# Reshaping an antibody interface on a cold-shock domain

The starting design is an antibody Fv that sits across the exposed β-sheet of a cold-shock DNA-binding domain protein from Anaerococcus. All structures and binding effects here are computed predictions, not measurements.

Target sequence: MKMEGKVKFFDNKKGFGFIESESGDYFFHYSEIISDKVYKTIENGARVEFDVKDFGRGDTAFNVKKRS

Starting design: VH: EVQLVESGGGLVKPGGSLRLSCAASGFTISNSMMHWVRQTPEKRLEWVATISSDGDETYFPDSVKGRFTISRDNAKNSLYLQMNSLRAEDTAVYYCARDWNGYDFVSGAIMNVWGQGTTVTVSS VL: DIVMTQTPLSLSVTPGQPASISCKSSQRLAEDSEGTDLNWYLQKPGQSPQLLIYYVQYPRSGVPDRFSGSGSGTDFTLKISRVEAEDVGVYYCMQGEQYPLTFGGGTKVEIK

Predicted structure:
């Protein structure tokens, strides 16, 4: 299920962050960031699309892609 | 409607054993680290155990290490706490909890879903 | 082990008045990180604890905006700008930075 949101913050040292959306906040790990760069990071406030499991009830975001 | 429901609590004598179960519904536990936390009669919260999402790593405080075992059965969407050599100070309400962090690393523990609790009383 | 000390032990508040709860850690939390895994839980009467604020300052979805968290290092604070009857319960801080995971002793908030 594909969702949209905005990165609330991303902690580069710990390698995770949170996305705010209209349905609540979602956790994401750096490994879920879709990027061609070697070092996967994403700026605070970036608009993103992402996938969820369990219809979003798992509260975790996957395949996090920055929107252009 | 995410839920965690604990069971298996009861009255047991010192030195005895109990096995607690935690049944999850509304989400799949295989993607989450899981915890057990107990609340003493004095209303203090004490962390008791953590298990990684795949079950390969477990963590315990010194107070229960060697006496308690945490396990999971992802096919049954369930979490377990085996408690052996029980002592009076193990008397508490035991909660299972889901970590928001689904990626097995030590820092960042955030318990975003808690169960209803099951009461364990260790008394002569 | 990191000891989390909460003050006060209890608070009796007239409805509409502010409340402030202190949580202090025995050592600095996450000194070299961009954030601190310090969480606040509320246990309402007869209920299980529930996550209220995570990562020091971020309210869980559905938490009223009268709740705010702040702090860094060893000193953390939960504030309720206007206490309402539904805010009654015991508030706990927890550090998730290292094992053993440790909770504060709790602060009971009552309406008088």
């Amino acid at each position: 299920m594909k969702m949209e949101g905005k990165v609330k913050f991303f902690d580069n040292k710990k390698g995770f962050g949170f996305i705010e959306s209209e349905s609540g906040d979602y956790f994401f790990h750096y490994s879920e960031i879709i990027s061609d760069k070697v070092y996967k990071t994403i700026e605070n406030g970036a608009r993103v699309e992402f996938d969820v499991k369990d219809f979003g009830r798992g509260d975790t975001a996957f395949n996090v892609k920055k929107r252009s | 409607e995410v839920q965690l429901v604990e069971s298996g609590g009861g009255l047991v004598k010192p030195g005895g054993s109990l096995r607690l179960s935690c049944a999850a519904s509304g989400f799949t536990i295989s993607n989450s680290m899981m915890h057990w936390v107990r609340q003493t009669p004095e209303k203090r919260l004490e962390w008791v155990a953590t298990i990684s999402s795949d079950g390969d790593e477990t963590y315990f405080p010194d107070s229960v290490k060697g006496r308690f075992t945490i396990s999971r059965d992802n096919a049954k969407n369930s979490l377990y706490l085996q408690m052996n050599s029980l002592r009076a100070e193990d008397t508490a309400v035991y909660y299972c909890a889901r970590d928001w962090n689904g990626y097995d690393f030590v820092s960042g523990a955030i318990m975003n879903v808690w169960g209803q609790g099951t009461t364990v009383t260790v008394s002569s | 082990d990191i000891v989390m000390t909460q003050t006060p032990l209890s608070l009796s508040v007239t409805p509409g008045q502010p409340a402030s709860i202190s949580c202090k850690s025995s050592q600095r939390l996450a000194e070299d990180s961009e954030g601190t895994d310090l969480n606040w839980y509320l246990q309402k009467p007869g209920q299980s604890p529930q996550l209220l604020i995570y990562y020091v300052q971020y309210p869980r979805s559905g938490v009223p905006d009268r709740f705010s968290g702040s702090g860094s290092g060893t000193d953390f604070t939960l504030k309720i700008s206007r206490v309402e009857a539904e805010d009654v319960g015991v508030y706990y801080c927890m550090q998730g930075e290292q094992y053993p995971l440790t909770f504060g002793g709790g602060t009971k908030v009552e309406i008088k």

Antibody residues carry H: (heavy) or L: (light) and are numbered sequentially along each chain. Target residues have no prefix.

CDR-H3 covers an aromatic patch formed by F16, F18, F27 and H29, while H:R98, H:W100 and H:N112 meet the loop residue D59. Light-chain tyrosines lie against K8, F9, F16 and F18, and CDR-L1 reaches the stretch from D11 to K14. Each mutant is built on and compared with the best design so far, called the parent.

## H:N112S

H:N112S is predicted to bind far worse. The asparagine hydrogen-bonds to D59, and a shorter serine may not reach it. The mutant cannot be placed reliably on the target, so that explanation is tentative.

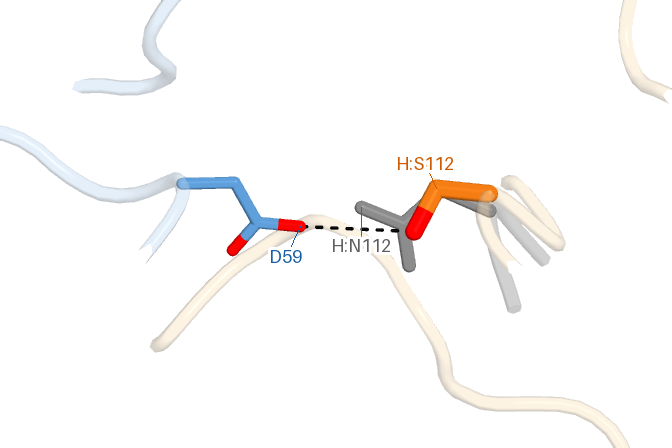
H:N112S beside D59, with the old side chain gray, the new one orange and the target blue. Only one of the repeated predictions is pictured each time, with dashes for its possible hydrogen bonds; the description keeps to bonds found in a majority of the models.

## H:Y103H

H:Y103H leaves predicted binding about the same and is not kept. Tyrosine lies against F27 and H29 and hydrogen-bonds to E32. Histidine retains only the H29 contact, and L:S33 loses its bond to D11. A smaller polar ring appears adequate here, even without the E32 bond.

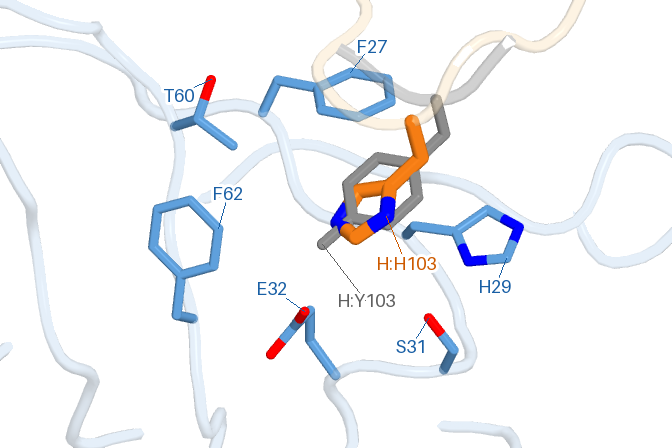
H:Y103H among F27, H29, S31, E32, T60 and F62.

## L:S33V/L:Y54L/L:Y55R/L:Y58N

Together, L:S33V/L:Y54L/L:Y55R/L:Y58N are predicted to impair binding severely. In the parent, the serine bonds to D11, while the tyrosines cover K8, F9, F16 and F18 and bond to D11, K14 and D25. The mutant has no dependable modelled position. Stripping rings from an aromatic surface is a plausible cause, but no single swap can be blamed.

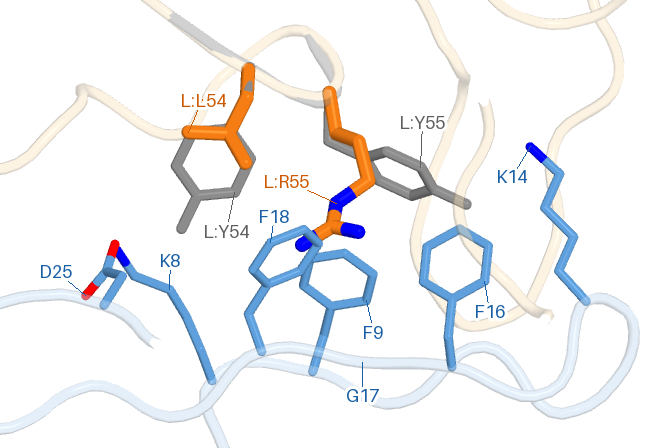
L:Y55R and L:Y54L laid onto the parent's pose, with K8, F9, K14, F16, G17, F18 and D25.

## L:T36V

With L:T36V, predicted binding is essentially unchanged, and the parent stays. Both side chains only graze K14, suggesting that the threonine hydroxyl matters little. Elsewhere, H:W100 gains contact with Y26.

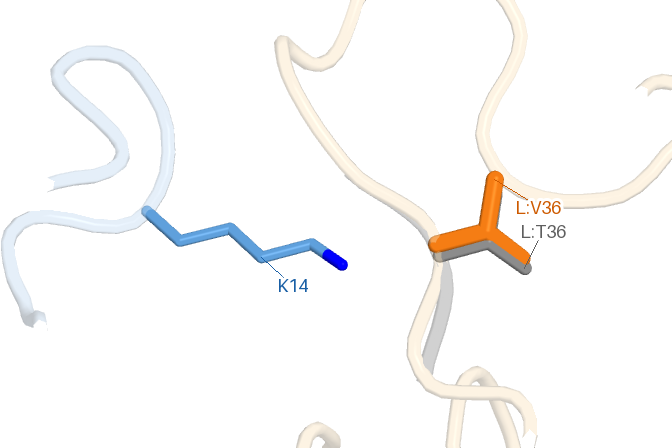
L:T36V near K14.

## H:V106I

H:V106I is predicted to bind better and becomes the parent. Neither valine nor isoleucine touches the target consistently, so direct contacts do not explain the gain. Neighbouring H:S107 now rests on F16, which may reflect a shift in CDR-H3.

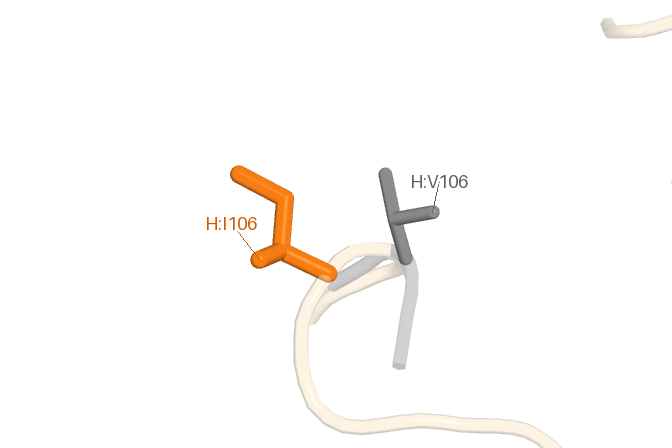
H:V106I, with no target residue close enough to draw.

## H:W100M

H:W100M is predicted to impair binding sharply. Tryptophan spans F18, D25, F27 and D59 and hydrogen-bonds to the D59 backbone. Methionine keeps much of this packing and adds Y26, but loses F27 and the bond. A flexible thioether seems a poor substitute for the broad indole and its NH donor, despite new light-chain contacts.

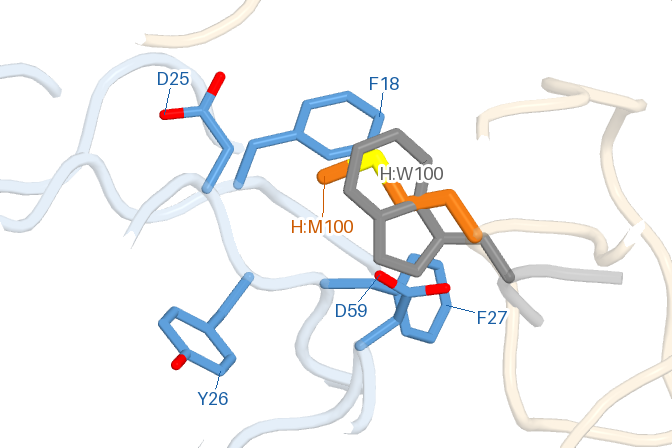
H:W100M with F18, D25, Y26, F27 and D59.

## H:I110V

The H:I110V mutant is predicted to bind worse. Isoleucine reaches F18 from CDR-H3, whereas valine, one carbon smaller, makes no lasting contact. L:Y55 picks up F18 but loses its bond to K14. The extra carbon probably helps fill the space over the target's ring.

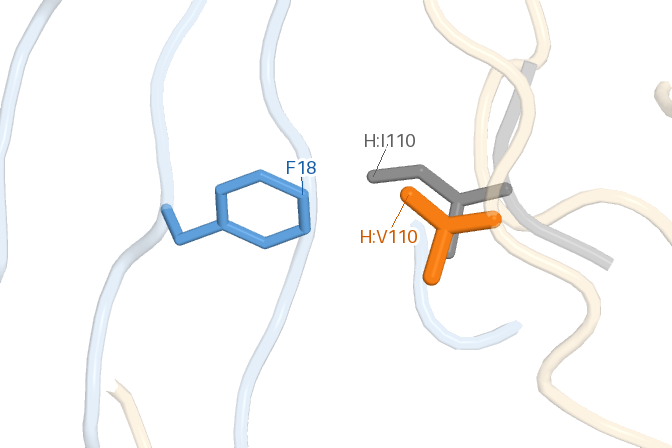
H:I110V beside F18.

## H:W100M/L:R60Y

The pair H:W100M/L:R60Y is predicted to bind far worse. Methionine again gives up F27 and the D59 backbone bond. In CDR-L2, the parent's arginine forms a salt bridge with D59, which tyrosine merely brushes. Since H:W100M is so costly alone, the effect of losing that bridge is unclear.

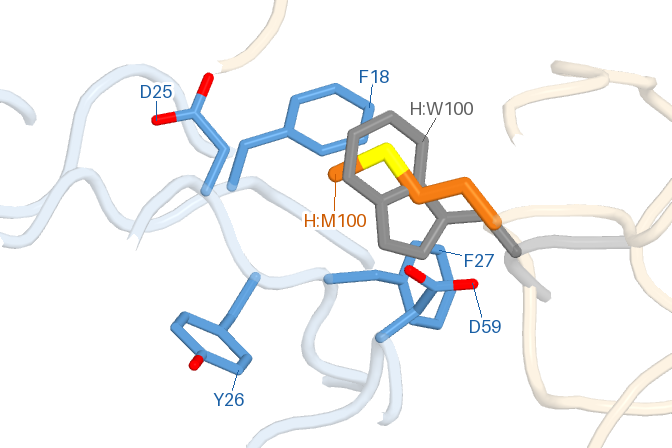
The H:W100M swap amid F18, D25, Y26, F27 and D59.

## H:N31S/H:A109Y/H:N112Y/L:T36V

Combining H:N31S/H:A109Y/H:N112Y/L:T36V is predicted to impair binding greatly. H:Y112 keeps the hydrogen bond to D59 and leans against it, while the other new side chains have no persistent partner. However, H:R98 loses its salt bridge to D59 and its bond to the R57 backbone. The bulky tyrosine may disturb that network, though its role is not isolated.

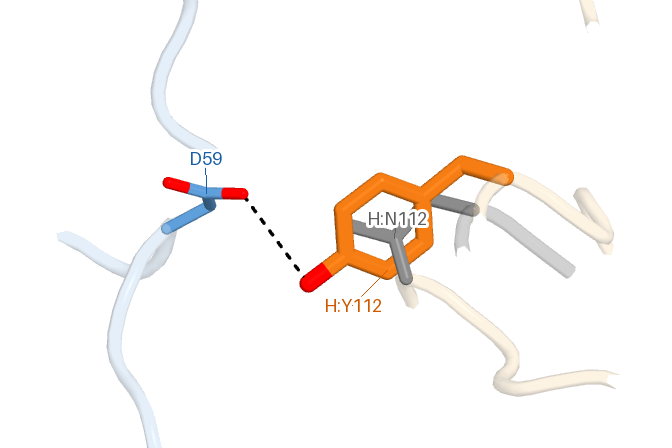
H:N112Y next to D59.

## H:Y103L

H:Y103L is predicted to bind much worse. Leucine still touches F27 and H29 but cannot bond to E32, and H:S107 leaves F16. Histidine also lacks the E32 bond and is tolerated in the earlier parent, so a flat ring or some polarity probably matters more than that bond.

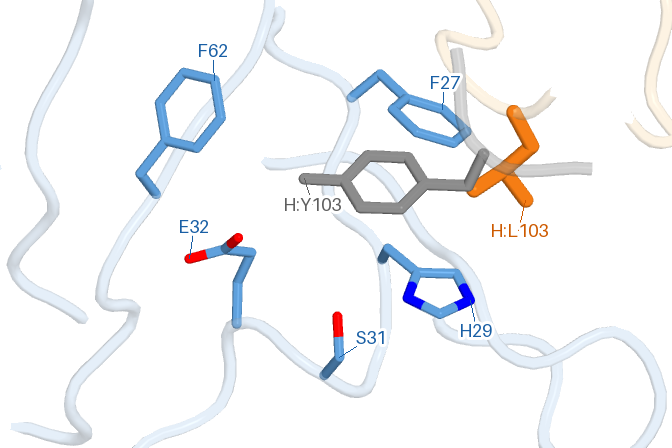
H:Y103L with F27, H29, S31, E32 and F62.

## L:Y58V

L:Y58V is predicted to impair binding heavily. This CDR-L2 tyrosine lies against K8 and F9, where a ring suits both the lysine's hydrocarbon stem and the phenyl group. Valine may be too small to cover them, although the mutant's placement is too uncertain to read its contacts.

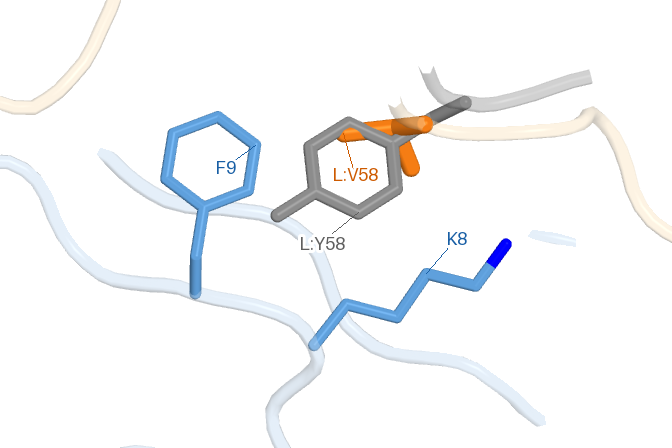
L:Y58V beside K8 and F9.

## H:G108D/L:G35N

H:G108D/L:G35N is predicted to bind about as well as the parent and is set aside. Where glycine had no steady partner, H:D108 forms a salt bridge with K14 and touches F16. L:N35 gains packing against F9 and D11 but loses the backbone bond to D11. Losses elsewhere, including H:W100 against F27, may offset the gains.

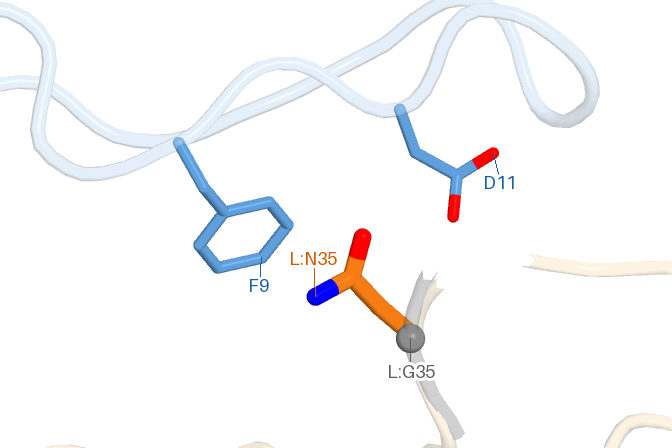
L:G35N with F9 and D11.

## H:F105D/L:Y55V

H:F105D/L:Y55V is predicted to improve binding, and both swaps are carried forward. In this parent H:F105 no longer holds a stable contact, whereas aspartate lies against H29 and hydrogen-bonds to it. L:V55 keeps F9 but gives up F16 and the K14 bond, and H:I106 now reaches F16 and H29. A polar partner for the histidine and a repacked F16 could both contribute.

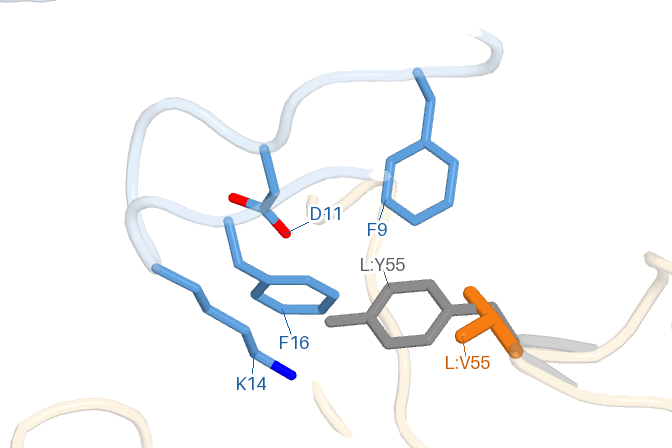
L:Y55V among F9, D11, K14 and F16.

## H:N31S/H:G108D/H:N112H/L:G35Y

The mutant H:N31S/H:G108D/H:N112H/L:G35Y is predicted to bind better and takes over as parent. L:Y35 preserves glycine's backbone bonds to D11 and K14, packs against F9 and D11, and hydrogen-bonds to N44. H:D108 pairs with K14 and touches F16. H:H112 keeps the D59 bond while adding packing, and H:S31, like the asparagine, only skims K53.

The gain may come from adding surface while keeping existing bonds. H:G108D also appears in a neutral mutant, so its salt bridge does not guarantee improvement.

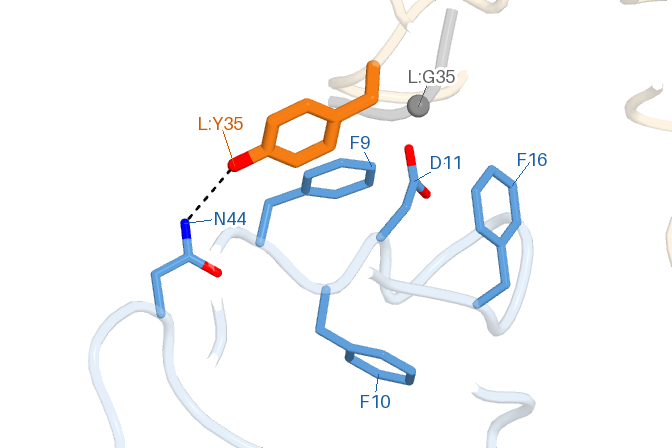
L:G35Y with F9, F10, D11, F16 and N44.

## H:T28S/H:N101F/L:D32W/L:Y58I

H:T28S/H:N101F/L:D32W/L:Y58I is predicted to bind far worse. H:S28 keeps the backbone bond to D54 but loses threonine's side-chain bond and packing there. H:F101 extends from F27 onto F16 and F18, L:W32 meets K14, and L:I58 still touches K8 and F9. The added hydrophobic contact apparently cannot offset a looser hold on D54, the missing tyrosine ring, or both.

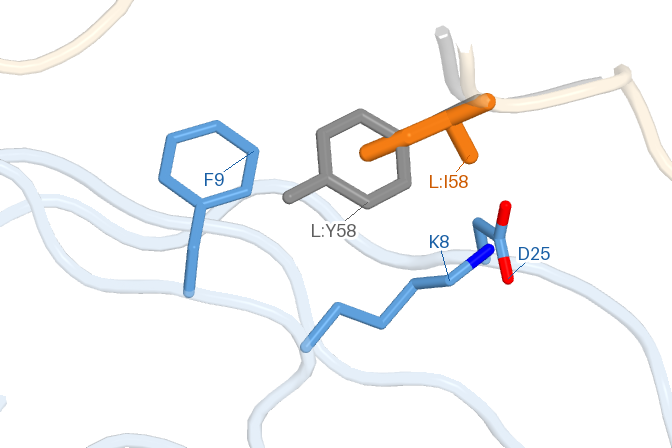
L:Y58I near K8, F9 and D25.

## H:W100M/H:D108S/L:Y35Q/L:R60Y

The swaps H:W100M/H:D108S/L:Y35Q/L:R60Y are predicted to impair binding strongly. H:M100 loses F27 and D59, H:S108 loses the K14 salt bridge, and L:Q35 loses the N44 bond. L:Y60 only grazes D25, replacing an arginine that is disengaged in this parent. Several losses probably add up, with methionine already costly alone.

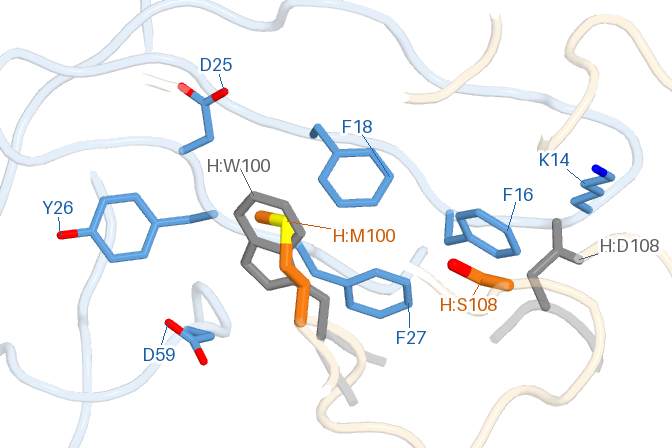
H:W100M and H:D108S with K14, F16, F18, D25, Y26, F27 and D59.

## H:E57T/H:W100M/L:D32G/L:Y35N

With H:E57T/H:W100M/L:D32G/L:Y35N, the antibody is predicted to bind much worse. H:M100 gains a backbone bond to T60 but lacks F27 and the D59 bond, and L:N35 does not reach N44. The other two positions have little or no contact before or after. These companion swaps seem unable to make up for the missing tryptophan.

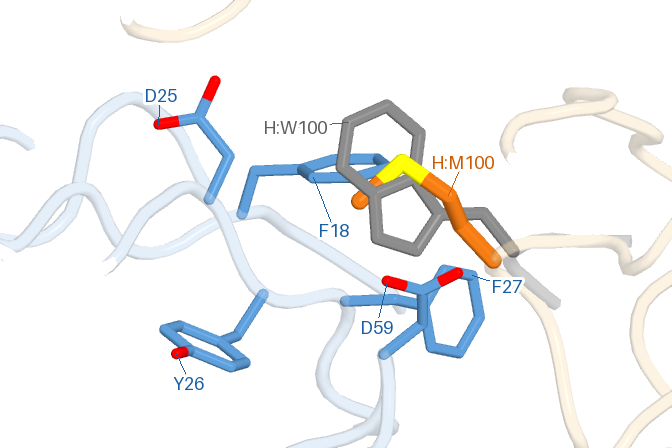
H:W100M alongside F18, D25, Y26, F27 and D59.

## H:W100L/H:Y103I

H:W100L/H:Y103I is predicted to impair binding markedly. Leucine loses F27 and the D59 backbone bond. Isoleucine keeps F27 and gains F16 but leaves H29, E32 and T60, and H:D105 also parts from H29. As with the single swaps at these positions, hydrophobicity alone appears not to replace the rings.

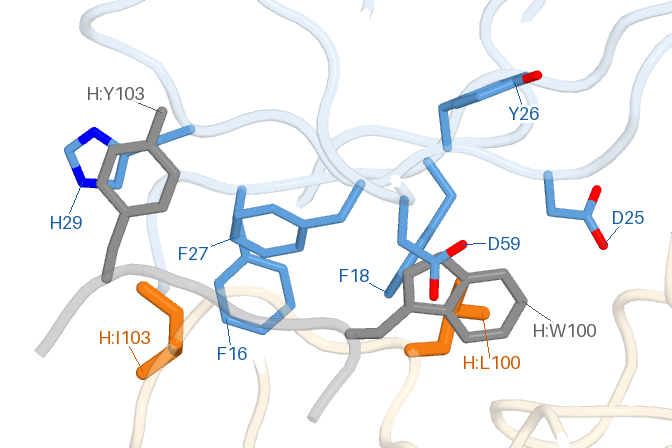
H:W100L and H:Y103I with F16, F18, D25, Y26, F27, H29 and D59.

## The resulting design

The best design carries H:N31S/H:F105D/H:V106I/H:G108D/H:N112H/L:G35Y/L:Y55V. It is predicted to bind far better than the start, with a confidently modelled interface.

Final sequence: VH: EVQLVESGGGLVKPGGSLRLSCAASGFTISSSMMHWVRQTPEKRLEWVATISSDGDETYFPDSVKGRFTISRDNAKNSLYLQMNSLRAEDTAVYYCARDWNGYDDISDAIMHVWGQGTTVTVSS VL: DIVMTQTPLSLSVTPGQPASISCKSSQRLAEDSEYTDLNWYLQKPGQSPQLLIYVVQYPRSGVPDRFSGSGSGTDFTLKISRVEAEDVGVYYCMQGEQYPLTFGGGTKVEIK

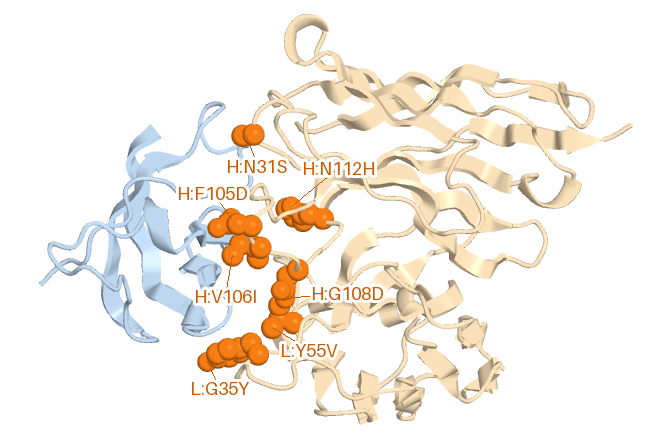
The whole final complex, with the target pale blue, the antibody pale orange and side chains that differ from the start as orange spheres.

## What this target wants from a binder

The predictions favor rings over the target's aromatic sheet: tryptophan at H:100 across F18 and F27, tyrosine or histidine at H:103 beside H29, and tyrosine at L:58 over K8 and F9. Isoleucine is preferred to valine at H:106 and H:110. Not every ring is needed, since those at H:105 and L:55 can give way together to aspartate and valine.

Around this core, the favored designs match the target's polar groups. H:T28 bonds to D54, while H:R98 and an asparagine or histidine at H:112 hold D59. H:D105 meets H29, H:D108 pairs with K14, and L:Y35 reaches from F9 to N44, although these three are supported only in combination with other swaps.

The predictions argue against non-aromatic replacements at H:100, H:103 and L:58, against shortening H:110 or H:112, and against gaining hydrophobic contact at the expense of the bonds to D54 and D59.